Client: Which surface of the target, an RNA-binding protein from Actinomycetes, does this nanobody cover?

Target sequence: MDEYAWPTSAEVRDADVVRRSWAATVAALPVGARITGEIIGRQPFGVFIRIEGFPDAVGLAEITAMPLGTDLPALGARVSGEVFWHAHNHQVRIRLDEWREADE

Starting nanobody: EVQLVESGGGLVQAGGSLRLFCAASGFTLSSDITAWLRQAPGKRREWVALIYPDGSIYYAKSVKDRFTISRDNAKNTVSLQMNSLKPEDTAIYFCAKFSEGDVLYPSSWGQGTQVTVSS

Predicted starting complex, target first:
Amino acid sequence: MDEYAWPTSAEVRDADVVRRSWAATVAALPVGARITGEIIGRQPFGVFIRIEGFPDAVGLAEITAMPLGTDLPALGARVSGEVFWHAHNHQVRIRLDEWREADE
Amino acid sequence: EVQLVESGGGLVQAGGSLRLFCAASGFTLSSDITAWLRQAPGKRREWVALIYPDGSIYYAKSVKDRFTISRDNAKNTVSLQMNSLKPEDTAIYFCAKFSEGDVLYPSSWGQGTQVTVSS
Repeated sequence: MDEYAWPTSAEVRDADVVRRSWAATVAALPVGARITGEIIGRQPFGVFIRIEGFPDAVGLAEITAMPLGTDLPALGARVSGEVFWHAHNHQVRIRLDEWREADE
Repeated sequence: EVQLVESGGGLVQAGGSLRLFCAASGFTLSSDITAWLRQAPGKRREWVALIYPDGSIYYAKSVKDRFTISRDNAKNTVSLQMNSLKPEDTAIYFCAKFSEGDVLYPSSWGQGTQVTVSS
């Protein structure tokens, strides 16, 4: 992987679709909900996730939740985690299981 | 127009120090996530350090405790103090910013400054 990548328009719904679906997304993915998904975008601040079963949602696992000394997952990696926050810009914020220590 | 211009690169012996600067124009640095990244010849571009609008700072494992990112809001600049430099730190260093107001965080990048660490 030779550089960072944004999700393409084929990988992420239009912002209007994401916004219109937000109430349903929050209802279906409350804080604490478990998710699986695929890394579709990789940036220094975090990774964008296509959440299984929720194509109208945008997931972000941000570096702010990443343990010191770990690396961001690769594009295309399958990941699992937990919803920990619903951001005002309509992102579902995910804490990845690989970022949780066993005895947190 | 949004621009980011890196400076301060050069040749230094292993164990030495350099300080890089990123000057921003067309936007206020403290409103966005600002990052230093680097790319060595034949290798992937990797992140080095991030500073968030609220001042939170993050470092890549390979540079933690050796590099320090800081922001000067009055000068609208971000800097990277690089200490205890190693030959593997040799790379072009890029400054980038990311805007949190959009669901996908649009970005802008500088052209880069070369850092070469001789063994």

Consultant: It covers aromatic and aliphatic side chains from the target's N-terminal stretch, a proline-phenylalanine loop and nearby strands and helices, with polar residues among them. Every structure and outcome here is computed, and none is confirmed by experiment. Substitutions are in the binder, and each round is compared with the baseline, the best design so far.

Client: What does p.Gly101Val/p.Leu104Gly/p.Tyr105Trp do in CDR3?

Consultant: It is predicted to weaken binding. Originally, Leu104 rests against target Pro7, Val12 and Phe48, Tyr105 hydrogen-bonds to target Arg93, and Gly101 has no steady partner. The variant cannot be placed reliably, so its contacts are unknown.

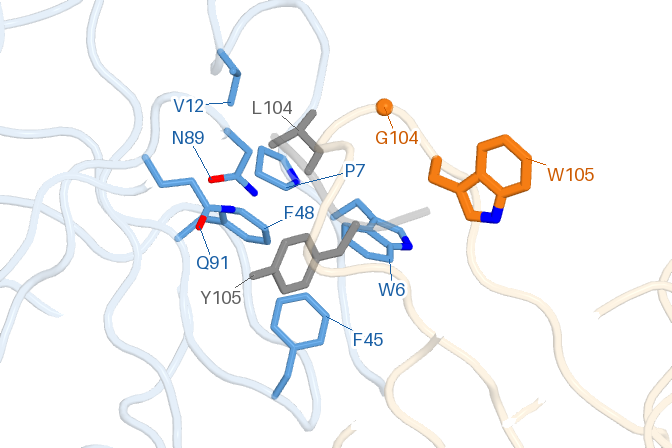
Binder p.Tyr105Trp/p.Leu104Gly is overlaid on the baseline pose, old side chains gray and new orange, with target residues including Trp6, Pro7 and Phe48 in blue. These views use one predicted model apiece and draw its polar contacts as dashes; the text follows the consensus of the predictions, so the two can differ.

Client: And p.Leu104Gly/p.Tyr105Trp/p.Ser107Asp?

Consultant: This is expected to be a much weaker binder. It also replaces Ser107, which hydrogen-bonds to target Trp6. No dependable pose emerges to show which substitution matters.

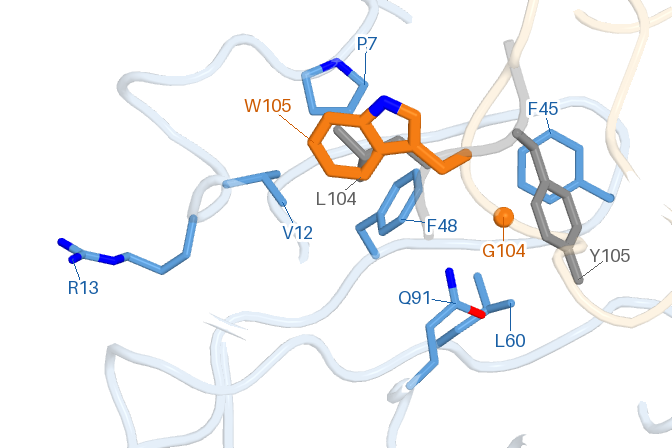
Binder p.Tyr105Trp/p.Leu104Gly appears with target Pro7, Phe45 and Phe48.

Client: What about p.Leu50Gln/p.Tyr58Leu/p.Phe98Met?

Consultant: The set is predicted to weaken binding greatly. In CDR2, Leu50 meets target Pro44 and Ile63, and Tyr58 meets target Thr64; CDR3's Phe98 covers target Trp6, Pro44 and Phe45. The new arrangement is uncertain, but polar glutamine may suit this greasy patch poorly.

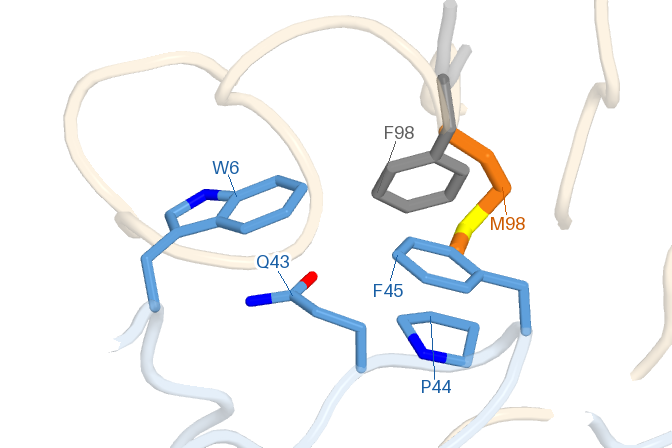
Binder p.Phe98Met is overlaid on the baseline pose by target Trp6, Pro44 and Phe45.

Client: And p.Tyr105Trp alone?

Consultant: A much weaker binder is expected. Tyrosine contacts target Trp6, Phe45, Leu60 and Gln91 besides bonding to Arg93. Tryptophan yields no trustworthy pose; perhaps the loop, as it stands, cannot seat the larger ring.

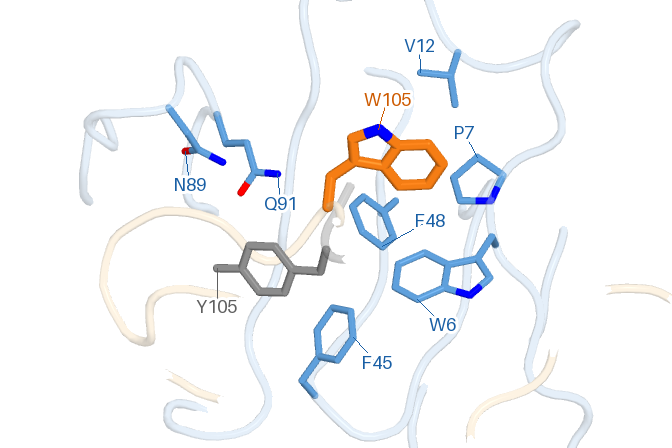
Binder p.Tyr105Trp appears with target Trp6, Phe45 and Gln91.

Client: And p.Ser107Asp alone?

Consultant: That is predicted to weaken binding sharply. A charge replaces the small hydroxyl beside target Trp6, which this version of the loop may not accommodate, though the new contacts are unresolved.

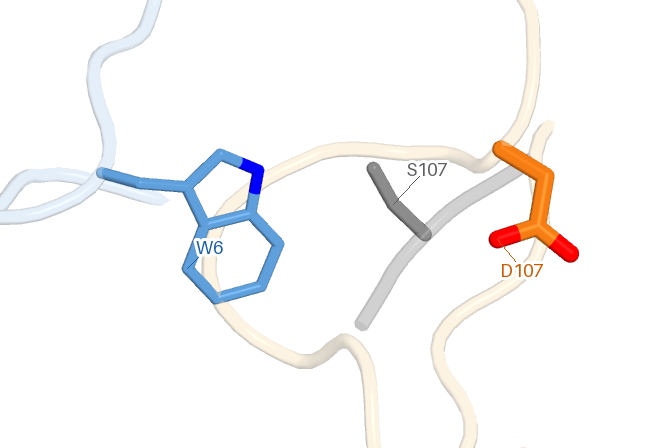
Binder p.Ser107Asp is overlaid on the baseline pose by target Trp6.

Client: How does p.Glu100Gly/p.Leu104Gly/p.Tyr105Trp fare?

Consultant: It is expected to be a far weaker binder. Glu100 in CDR3 has a backbone hydrogen bond with target Asn89 but lies near the like-charged target Glu62. Removing that charge does not rescue the other two substitutions, and placement remains unreliable.

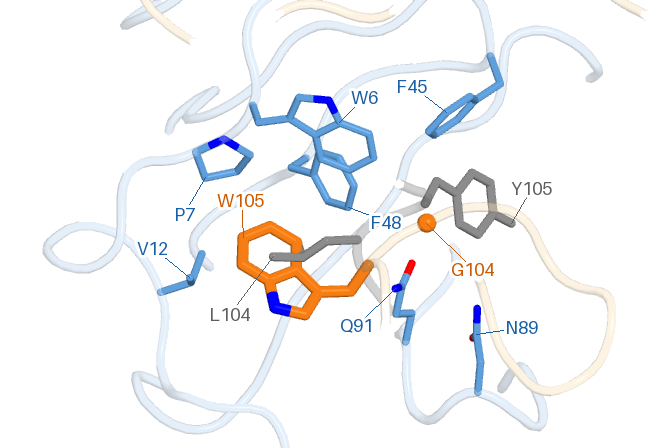
Binder p.Tyr105Trp/p.Leu104Gly appears with target Trp6, Phe48 and Asn89.

Client: What of p.Tyr58His/p.Asp102Gly/p.Leu104Glu?

Consultant: These are predicted to weaken binding, so the start remains the baseline. Tyr58 leans on target Thr64, while Asp102 only grazes target Asn89 and Gln91. The pose is uncertain, but glutamate may be unwelcome among Leu104's nonpolar partners.

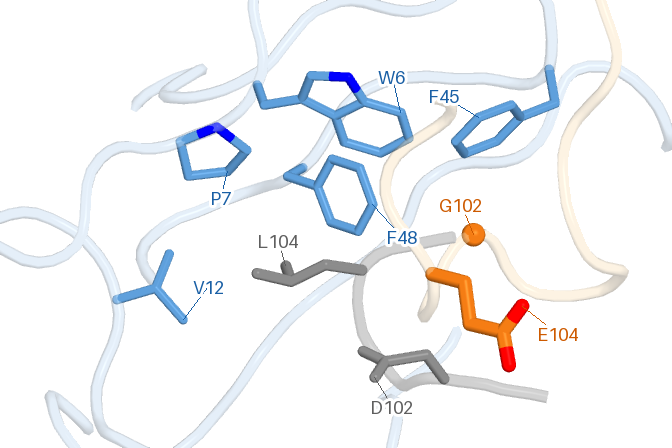
Binder p.Leu104Glu/p.Asp102Gly is overlaid on the baseline pose by target Pro7, Val12 and Phe48.

Client: And p.Pro106Tyr?

Consultant: It is predicted to strengthen binding and becomes the baseline. Proline skims target Trp6 and tyrosine has no steady partner, so the effect is probably indirect, perhaps through a freer CDR3 backbone. Binder Glu100 escapes target Glu62 and rearranges its bonding to target Asn89. Binder Leu50 gains target Phe45, although Tyr105 loses target Leu60.

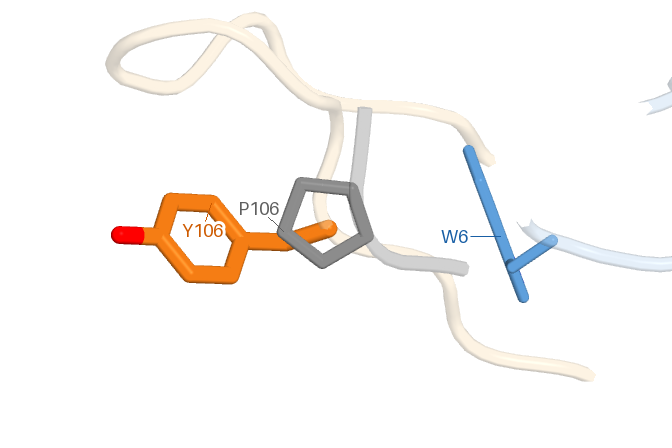
Binder p.Pro106Tyr appears with target Trp6.

Client: What does p.Tyr52His/p.Gly101Tyr/p.Val103Glu do?

Consultant: It is expected to make a much weaker binder. In the baseline, CDR2's Tyr52 hydrogen-bonds to target Glu62, Gly101's backbone bonds to target Asn89, and Val103 nestles against target Ala15, Val18 and Val58. A charge in that nonpolar spot may be costly, though no reliable pose shows it.

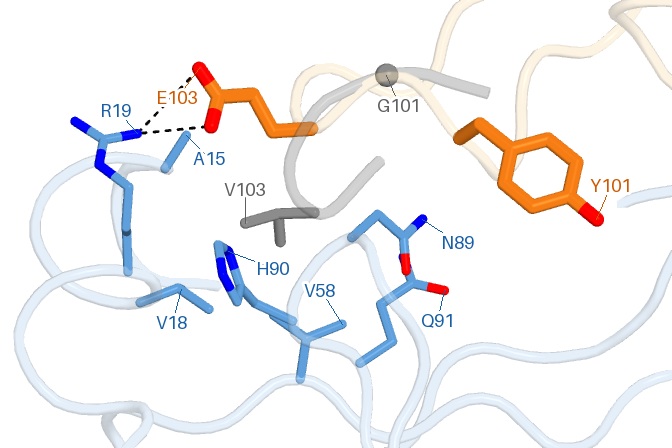
Binder p.Val103Glu/p.Gly101Tyr appears with target Ala15, Val18 and Asn89.

Client: And p.Phe98Val/p.Gly101Leu/p.Asp102Thr?

Consultant: The trio is predicted to weaken binding greatly. It removes Phe98's ring from the target's aromatic patch, along with the charge on Asp102, which now forms a salt bridge with target Arg19. Either loss could matter; the new contacts are unclear.

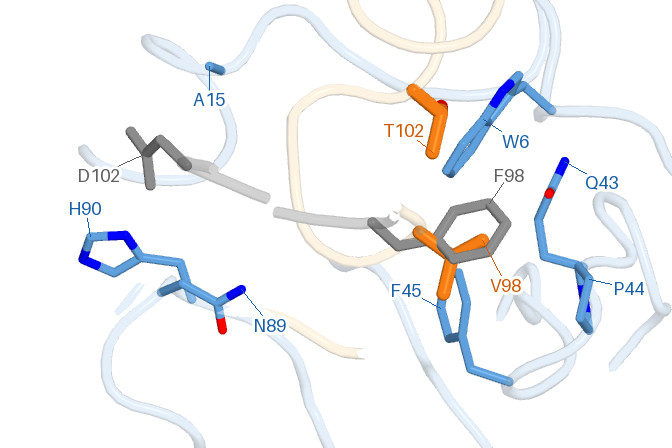
Binder p.Phe98Val/p.Asp102Thr is overlaid on the baseline pose by target Trp6, Phe45 and His90.

Client: How about p.Phe98Met/p.Leu104Thr/p.Ser107Lys?

Consultant: A far weaker binder is expected. Phe98's ring goes again, a smaller polar residue replaces the leucine against target Pro7 and Phe48, and lysine replaces the serine brushing target Trp6. No convincing pose separates these effects.

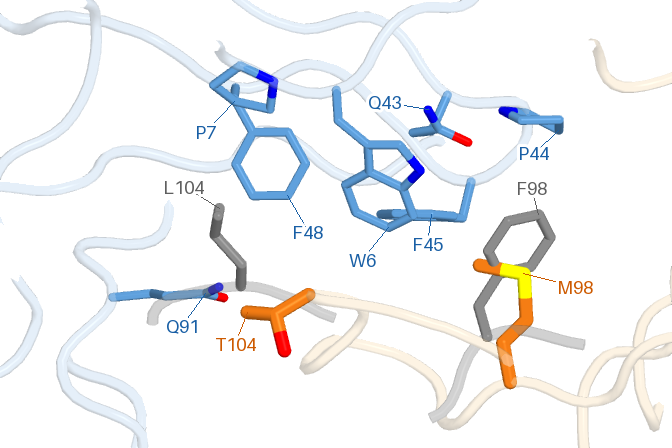
Binder p.Phe98Met/p.Leu104Thr appears with target Pro7, Phe45 and Phe48.

Client: What does p.Gly101Val/p.Leu104Gly/p.Tyr105Trp do on this baseline?

Consultant: Here it is predicted to strengthen binding, and all three carry forward. Trp105 keeps tyrosine's contacts with target Trp6 and Phe45, adds target Phe48 and Leu60, and hydrogen-bonds to target Gln91. Gly104 gives up leucine's packing, possibly making room at Phe48, while Val101 only brushes target Asn89, losing a backbone bond. Only p.Pro106Tyr distinguishes this design from the first round's, so the set's predicted value depends on that neighbour.

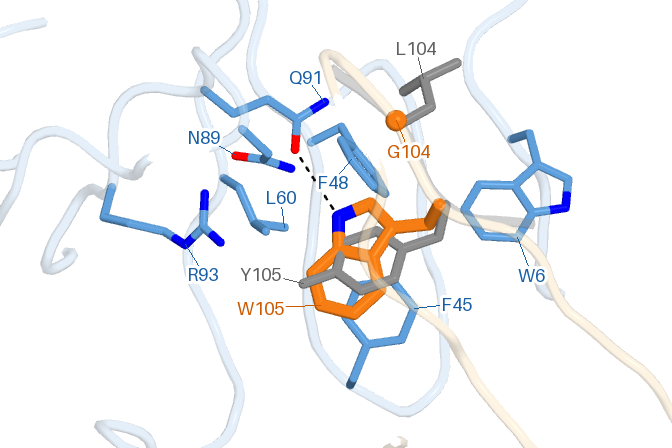
Binder p.Tyr105Trp/p.Leu104Gly appears with target Phe45, Phe48, Leu60 and Gln91.

Client: And p.Tyr59Met/p.Asp102Ser/p.Trp105Val?

Consultant: This is expected to be a much weaker binder. Val105 hardly reaches target Trp6 and seems too small to replace tryptophan. Ser102 exchanges bonds with target Arg19 and His90 for one with Asn89. The pose shifts, bringing binder Val101 onto target Phe45 and Leu60. Binder position 59, in CDR2, has no lasting contact either way.

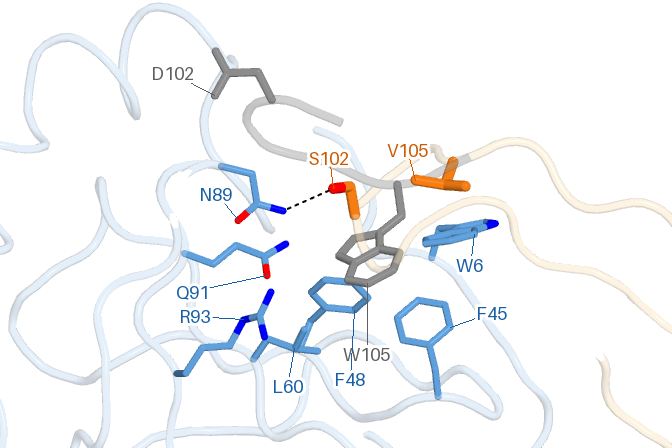
Binder p.Trp105Val/p.Asp102Ser appears with target Trp6, Phe48 and Asn89.

Client: What about p.Tyr59Ala/p.Asp102Asn/p.Ser107Leu?

Consultant: Together they are predicted to weaken binding sharply. Leu107 gains packing against target Trp6, but neutral Asn102 loses target Arg19 and His90. The missing salt bridge is a plausible cause, though Tyr59 might support the binder's own structure.

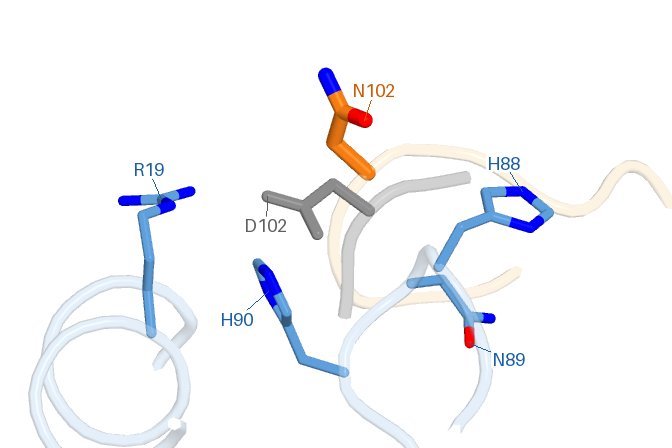
Binder p.Asp102Asn appears with target Arg19 and His90.

Client: And p.Tyr52Ile/p.Tyr59Leu/p.Val101Asn?

Consultant: The variant is expected to be a far weaker binder. Ile52 loses tyrosine's hydrogen bond to target Glu62 and its packing against target Ile63 and Thr64, probably a major cost. Contacts at binder positions 59 and 101 are unchanged, but Val103 slips off target Val18 and His90.

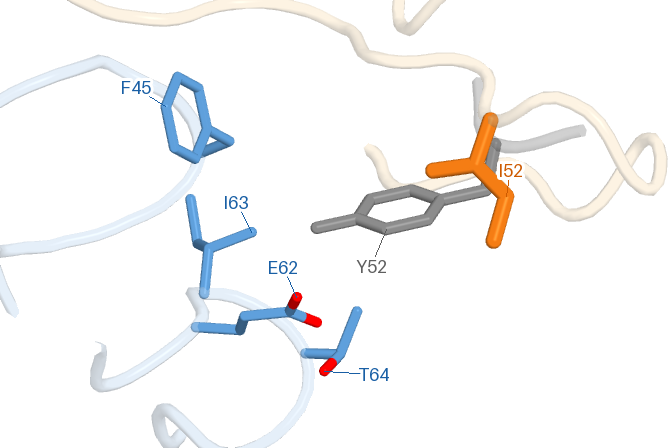
Binder p.Tyr52Ile appears with target Glu62, Ile63 and Thr64.

Client: How does p.Leu50Tyr/p.Tyr58Ser/p.Gly104Thr fare?

Consultant: It is predicted to weaken binding greatly. With no dependable pose, the reasons are guesses: Tyr50 may crowd target Pro44 and Phe45, Ser58 may fall short of target Thr64, and Thr104 may fit poorly by target Asn89 and Gln91.

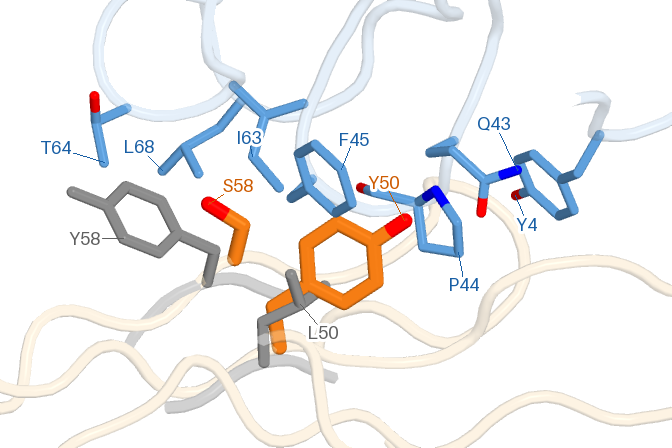
Binder p.Leu50Tyr/p.Tyr58Ser appears with target Pro44, Phe45 and Thr64.

Client: And p.Ser31Asp/p.Tyr106Glu/p.Ser107Asp?

Consultant: This is expected to be a stronger binder and becomes the baseline. Asp107 hydrogen-bonds to and rests against target Trp6, which serine only skims. Binder positions 31, in CDR1, and 106 lack steady contacts before and after. Asp107 offers the visible explanation but is not isolated here, and its opposite result in the starting design suggests that the surrounding loop matters.

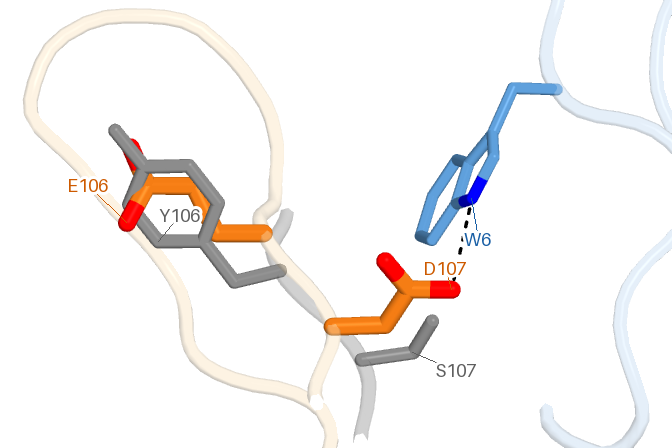
Binder p.Ser107Asp/p.Tyr106Glu appears with target Trp6.

Client: What about p.Leu50Phe?

Consultant: That single substitution is predicted to weaken binding sharply. Both side chains touch target Pro44, Phe45 and Ile63, so the contacts do not explain it. The ring may simply be too bulky.

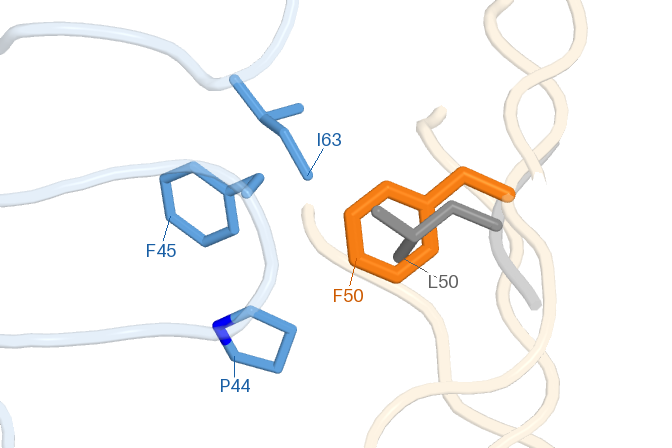
Binder p.Leu50Phe appears with target Pro44, Phe45 and Ile63.

Client: And p.Val101Ser/p.Val103Gln/p.Trp105Met?

Consultant: A much weaker binder is expected. Val101 has little contact to lose, but Val103 lies against target Ala15, Val18, Arg19 and His90, and Trp105 spans the target's aromatic patch. Polar glutamine and flexible methionine may replace them poorly, though the variant's placement is uncertain.

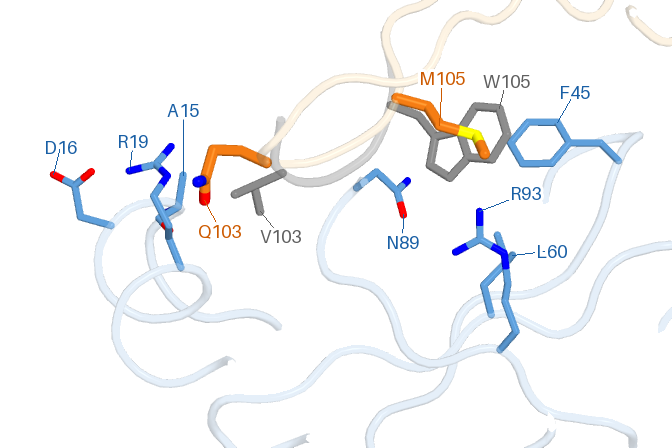
Binder p.Trp105Met/p.Val103Gln is overlaid on the baseline pose by target Ala15, Arg19, Phe45 and Leu60.

Client: Which design is best overall?

Consultant: The one carrying p.Ser31Asp/p.Gly101Val/p.Leu104Gly/p.Tyr105Trp/p.Pro106Glu/p.Ser107Asp. It is expected to be a much stronger binder than the start, with moderate confidence in its modelled interface.

Its sequence: EVQLVESGGGLVQAGGSLRLFCAASGFTLSDDITAWLRQAPGKRREWVALIYPDGSIYYAKSVKDRFTISRDNAKNTVSLQMNSLKPEDTAIYFCAKFSEVDVGWEDSWGQGTQVTVSS

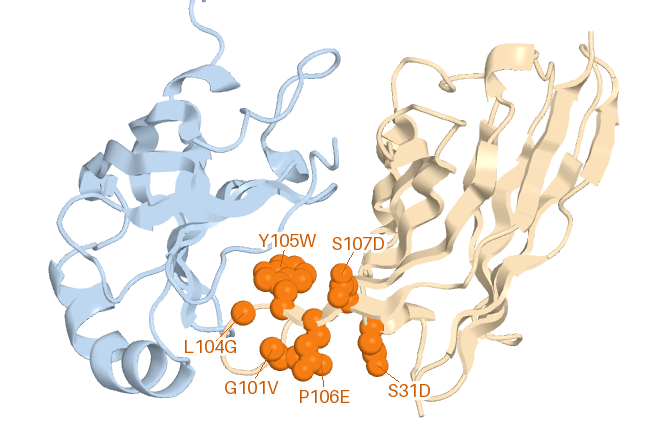
The whole complex shows the target in pale blue and the binder in pale orange, with side chains that differ from the start as orange spheres.

Client: So what does this target want from a binder?

Consultant: The predictions favor aromatic cover for its hydrophobic patch: binder Phe98 and Trp105 over target Trp6 and Phe45, with Trp105 reaching target Phe48 and Leu60. Binder Leu50 and the unvaried framework residues Leu37 and Trp47 gather around target Pro44.

Around that core, they favor tyrosines at binder 52 and 58 along target Glu62 to Thr64, a small nonpolar Val103 against target Ala15 and Val18, and acidic Asp102 and Glu100 facing target Arg19 and Arg93 respectively. Binder Gly104 bonds through its backbone to target Asn89, and Asp107 bonds to target Trp6. Most of these preferences are inferred from contacts and grouped substitutions.

The predictions argue against a ring at binder position 50, a polar residue at 103, a neutral one at 102, and losing the rings at 52, 98 or 105. They also favor treating CDR3 as a unit: Gly104, Trp105 and Asp107 appear in improved designs only in combination with other substitutions, and only once Pro106 is gone.